An aspartate sits among a cluster of phenylalanines on the SWIM-type domain-containing protein of a Nitrososphaerota archaeon, a negative charge in oily surroundings. It was part of the site for a 75-residue minibinder. Nothing here was measured at the bench: structures and outcomes alike are a model's predictions.

Target sequence: MMDSREELASHFTHYSKYGNKFPKAIEAVLSGSVKKHTFSPSGRVVLTVVGRDGEEFIDPERPFCSCDNFFFKVLGGGAELCYHLLSYKIASESKRLDTVAFSDEEYASVLSAISRDVLTNMREQRR

Starting binder: QSEYQYFRAFYFIYSLAAAAGDDISTEELVKLFEKYRDKVEEEAEEEEEDEEDIIEKVAQKAIDELLERWRERNR

Here is the predicted structure of the unmutated complex.
Amino acid sequence: MMDSREELASHFTHYSKYGNKFPKAIEAVLSGSVKKHTFSPSGRVVLTVVGRDGEEFIDPERPFCSCDNFFFKVLGGGAELCYHLLSYKIASESKRLDTVAFSDEEYASVLSAISRDVLTNMREQRR
Amino acid sequence: QSEYQYFRAFYFIYSLAAAAGDDISTEELVKLFEKYRDKVEEEAEEEEEDEEDIIEKVAQKAIDELLERWRERNR
Repeated sequence: MMDSREELASHFTHYSKYGNKFPKAIEAVLSGSVKKHTFSPSGRVVLTVVGRDGEEFIDPERPFCSCDNFFFKVLGGGAELCYHLLSYKIASESKRLDTVAFSDEEYASVLSAISRDVLTNMREQRR
Repeated sequence: QSEYQYFRAFYFIYSLAAAAGDDISTEELVKLFEKYRDKVEEEAEEEEEDEEDIIEKVAQKAIDELLERWRERNR
């Protein structure tokens, strides 16, 4: 049986151009770290990627990621994307998003928890 | 350097609002930040708080208000 890592890597070889971000993204996908939080009945979606240093908020449409690499390298120039955004691309295209369903009544508490983590990580990373 | 943290928090909240289906304008978001900066500085009074801690608190209060708006729309 082929390793799941090998299966994803061979299927997505066009993303290997992103260097060491590619194996990091594969690992995030395989570990279920790319989260799709759905809220009903509104249909709202919030996307996050869990990393070693905490959970990052992503919005692939803008694009946006709350991580240092996005802010300093992508917005600052020199990189097209961070590994969190790459992991979303792979997870979405391989149907491996870890979907967690909530009610709309839970929306505020879920976003509050996510935003607290993100803002705390941004402050600590600056030290 | 604090300008980078302000823009980073601002961009995060703007992106989060867009994901929530709230098309808050940049002008509205600036006013929201200014409102809560005044309040956070008033609460801090003469305490020696790091500017980054102030920015984090302002961002949290701005998010809390936006979350309340989004919760009210879902009732």

The binder met the target with two helices. Helix 1 laid R8 against that aspartate, the target's D68, and set F12 and L16 on the hydrophobic surface nearby. Helix 3 followed the target helix bearing L111, L119 and R123. Each trial edited the running best, initially this design.

In trial 1, R8I yielded a binder predicted to grip the target far less firmly than the running best. The arginine had made a salt bridge with the target's D68, hydrogen-bonded to Q125 and the S66 backbone, and leaned on F71 and M122. Isoleucine's side chain cannot form those polar bonds, a likely reason the model found no reliable placement for the binder.

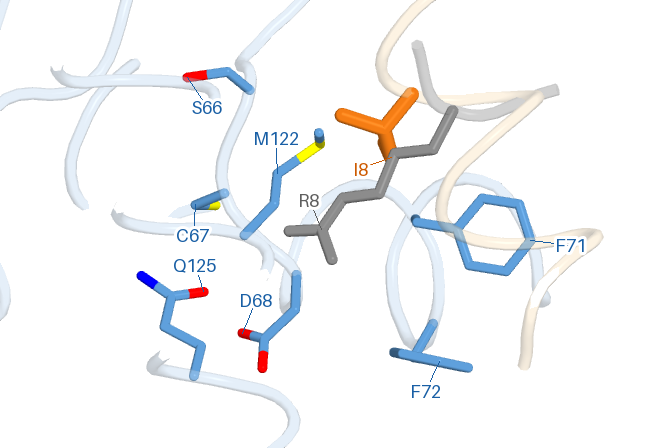
R8I near the target's S66, D68 and F71, with the old side chain gray, the new one orange and target residues blue. Throughout, dashed lines are the polar contacts of just the one model drawn; the discussion ignores those that don't recur across predictions.

Trial 2, F12L, was expected to leave binding about as it was. Leucine kept the ring's contacts with the target's F57, F64, V118, L119 and M122, though not S115. A smaller hydrophobic residue apparently filled the pocket adequately, but F12 stayed.

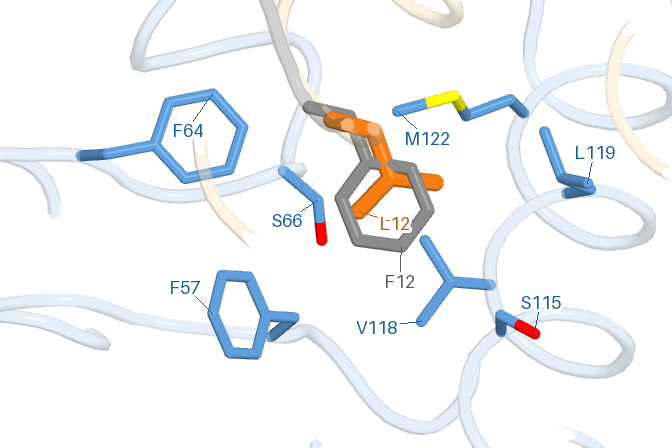
F12L among the target's F57, F64, V118, L119 and M122.

Bearing the L67H and W70F replacements of trial 3, the binder was predicted to bind far less strongly. L67 had rested on the target's A108, L111 and S112, and W70 on Y107 and L111. No trustworthy complex emerged, and the cause could have been the more polar histidine, the smaller ring or both.

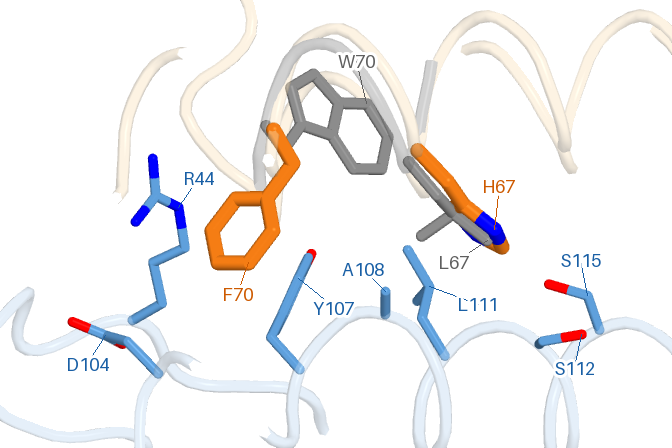
L67H and W70F beside the target's Y107, A108, L111 and S112.

Trial 4 evaluated L67Y alone, and computed binding was far weaker than for the running best. The binder again could not be placed with confidence. Tyrosine may be too bulky for the space leucine occupied against the target helix.

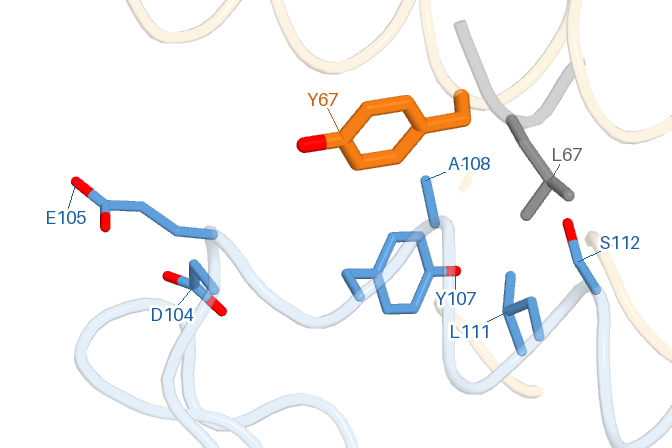
L67Y near the target's Y107, A108, L111 and S112.

As I read the prediction for trial 5, Q60D was a loss for binding. Glutamine had lain against the target's L119, whereas aspartate left it and formed a salt bridge with R116. An exposed charge pair competes with water, so it may not have repaid the lost packing.

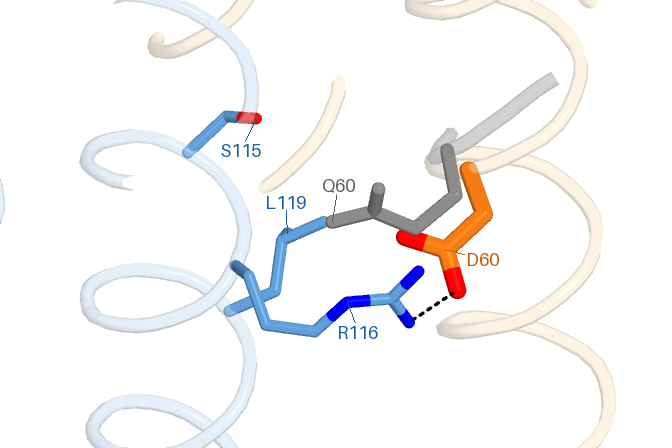
Q60D beside the target's S115, R116 and L119.

In trial 6, Y4R and I63Y together yielded a looser predicted grip. Binder position 4 moved from the target's F71 to F72, while position 63 kept S115 but traded L119 for L111. The binder's W70 lost its own contact with L111, which hints at crowding, though the pairing leaves the blame unassigned.

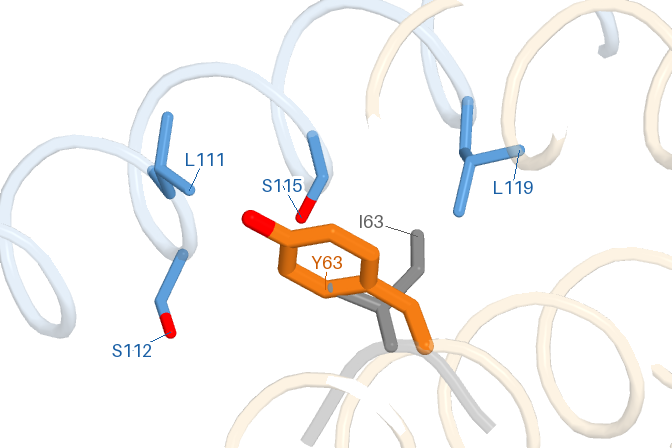
I63Y against the target's L111, S115 and L119.

Trial 7, L67N, was expected to weaken binding. Asparagine still touched the target's A108 and made a hydrogen bond to S112, but it lost L111. The setback was milder than with tyrosine, suggesting that roughly leucine's size preserved the fit while its hydrophobic character added strength.

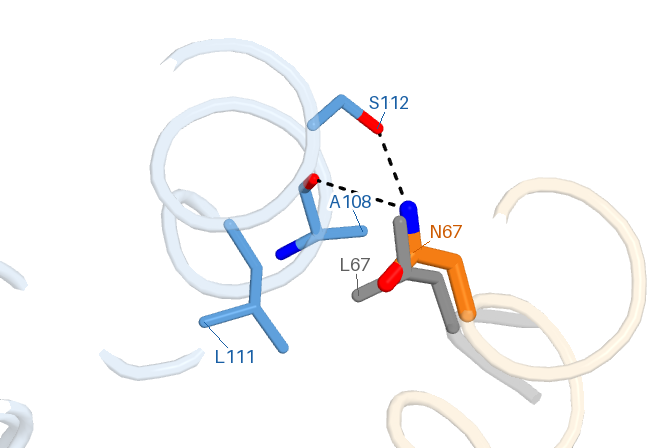
L67N beside the target's A108, L111 and S112.

With R8W in trial 8, the binder bound less strongly in the model. Tryptophan spread over the target's F64, S66, F71, V118, L119 and M122 but made none of arginine's polar bonds. That broad packing may explain why it fared less badly than isoleucine.

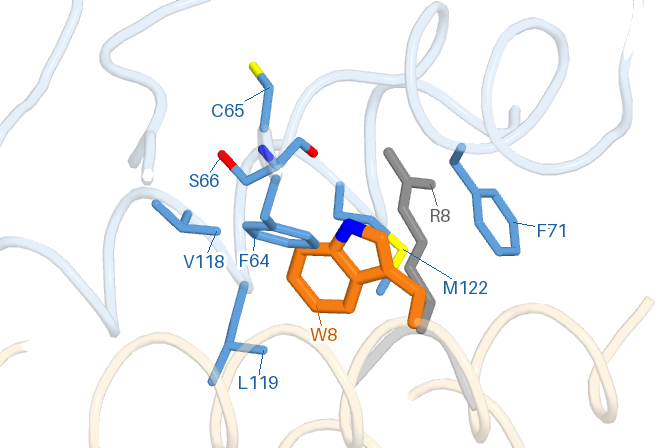
R8W among the target's F64, F71, V118 and M122.

Trial 9 evaluated D53E, which was predicted to bind more strongly and became the running best. Aspartate had formed a salt bridge with the target's R123, yet the longer glutamate only grazed it. Elsewhere, the binder's D22 gained a salt bridge with the target's R44, and the binder's E52 shifted its packing from R126 to R123. Those changes may have helped, but the contacts at position 53 do not explain the gain.

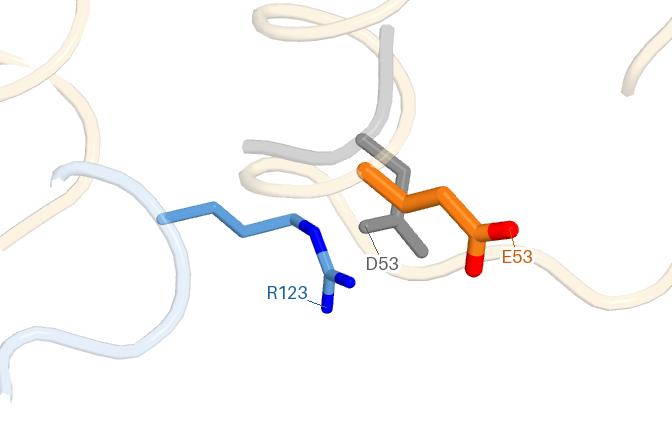
D53E next to the target's R123.

To my eye, the Q1Y and A9K pair in trial 10 was a predicted loss. Binder position 1 had no lasting contact either way. Alanine 9 had only brushed the target's L119 and M122, while lysine settled onto L119, and the binder's E56 lost both that leucine and its hydrogen bond to T120. Lysine may have displaced a useful neighbor, although it was not tried alone.

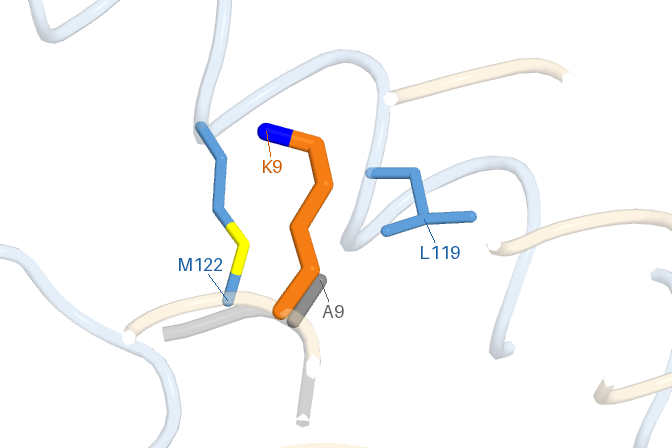
A9K beside the target's L119 and M122.

In trial 11, L16R yielded a binder with a far weaker computed grip. Leucine had nestled against the target's F57 and L111, and with arginine the model reached no dependable arrangement. Burying a charge between those nonpolar side chains was probably too costly.

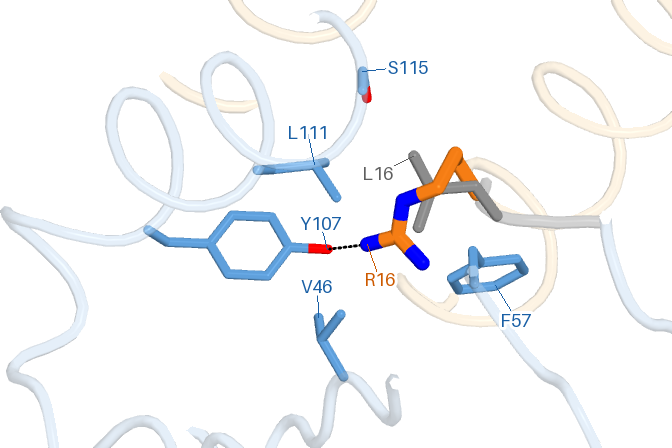
L16R near the target's F57, Y107 and L111.

Trial 12, A59M, was expected to weaken binding greatly. Methionine kept alanine's contact with the target's L119 and added M122, but the binder's F12 lost both. The longer side chain seems to have taken its extra surface at the expense of the central phenylalanine.

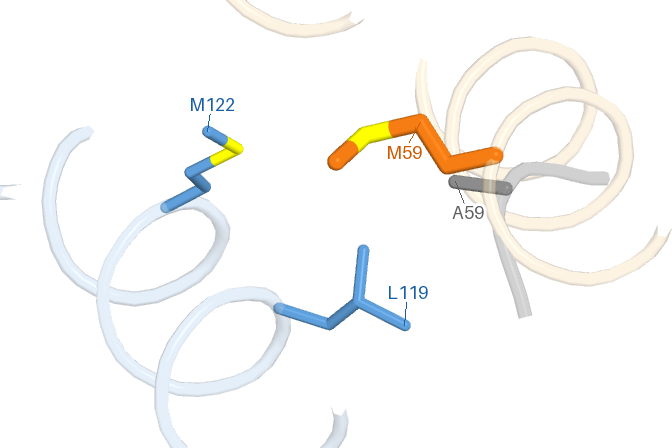
A59M against the target's L119 and M122.

Carrying Y4N in trial 13, the binder was predicted to bind less strongly. Tyrosine had packed against the target's F71 and F72 in the running best, whereas asparagine scarcely reached F71. The binder's F7 picked up F71, but that apparently did not make up for the missing ring.

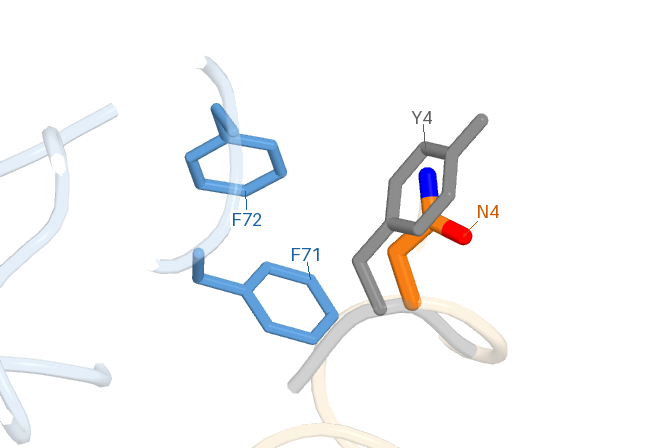
Y4N beside the target's F71 and F72.

Trial 14 evaluated Q5L, and modelled binding was stronger than for the running best. Glutamine had touched the target's M122, and leucine covered both M122 and R123. A nonpolar side chain plausibly suits methionine and the hydrocarbon stem of arginine. The binder's F7, E52 and E53 also gained packing, though its D22 salt bridge disappeared. Q5L was carried forward with D53E.

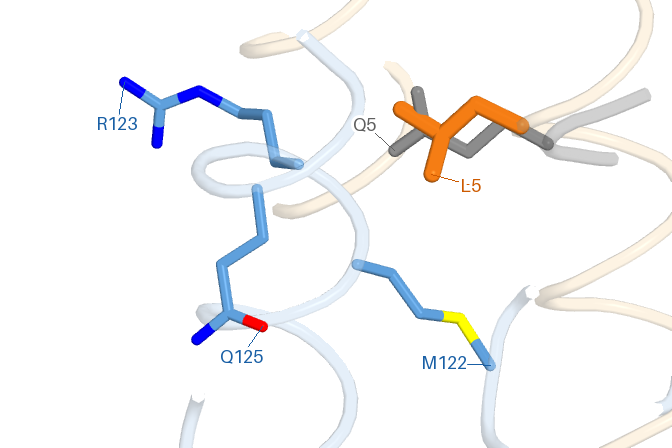
Q5L near the target's M122, R123 and Q125.

The way I read the model, I13V with L16I in trial 15 was a gain for binding. Binder position 13 had no stable target contact before or after, and I16 met the target's F57 and L111 just as leucine had. New hydrogen bonds linked the binder's A19 backbone to the target's Y107, and the binder's Q60 to S112, while salt bridges to the target's R116 and R126 were lost. The helices may have seated a little differently, but neither replacement can be credited alone. Both joined the running best.

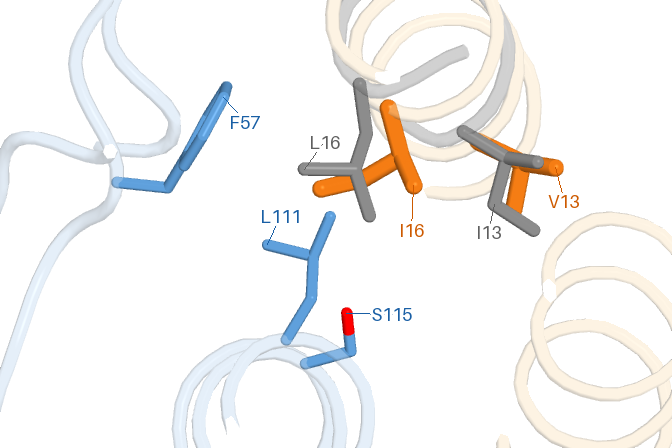
L16I and I13V with the target's F57, L111 and S115.

In trial 16, E52D yielded a binder predicted to hold on about as firmly as the running best. Both acids rested against the target's R123, so the shorter reach seemed to matter little. E52 was retained.

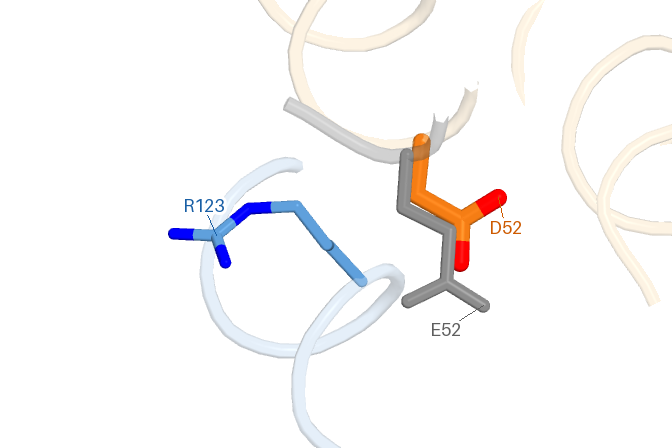
E52D next to the target's R123.

Trial 17, R8V, was expected to weaken binding sharply. In the running best, arginine still hydrogen-bonded to the target's S66 backbone and touched D68, F71, F72 and M122. Valine packed against F64, S66, F71 and M122 but gave up the hydrogen bond, D68 and F72. The binder's Y11 and S15 also lost their respective contacts with the target's L75 and F64. Like isoleucine, valine probably lacked both the reach and the polar tip for this spot.

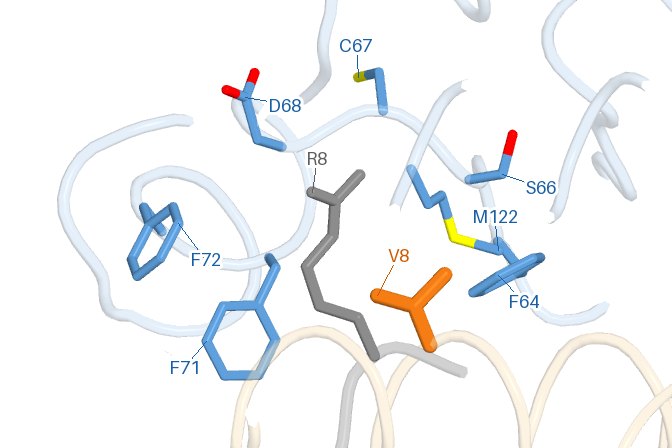
R8V near the target's F64, S66, D68, F71 and M122.

The best design overall came from trial 15 and carried Q5L, I13V, L16I and D53E. It was predicted to bind far better than the start, with a confidently modelled interface.

Final binder: QSEYLYFRAFYFVYSIAAAAGDDISTEELVKLFEKYRDKVEEEAEEEEEDEEEIIEKVAQKAIDELLERWRERNR

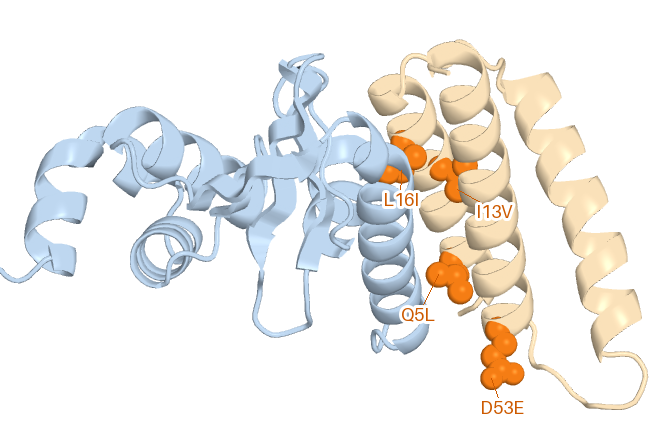
The whole final complex, with the target pale blue, the binder pale orange and side chains that differ from the start as orange spheres.

For this target, the predictions favored a snug hydrophobic center with a long polar anchor beside it. On binder helix 1, that meant arginine at position 8, reaching the target's S66 backbone and D68, and an aromatic ring at 4 by the target's F71 and F72. Leucine suited position 5, against the target's M122 and R123. Phenylalanine or leucine served in the pocket at 12, and position 16 did best as isoleucine, paired with valine at 13.

On helix 3, they favored a small alanine at 59 and glutamine at 60 over the target's L119, with leucine at 67 against the target's L111. Near the target's R123, glutamate was preferred at binder position 53, and either acid served at 52. The replacements to avoid most, by these predictions, were short branched side chains at 8, a positive charge at 16, and extra bulk at 59 or 67.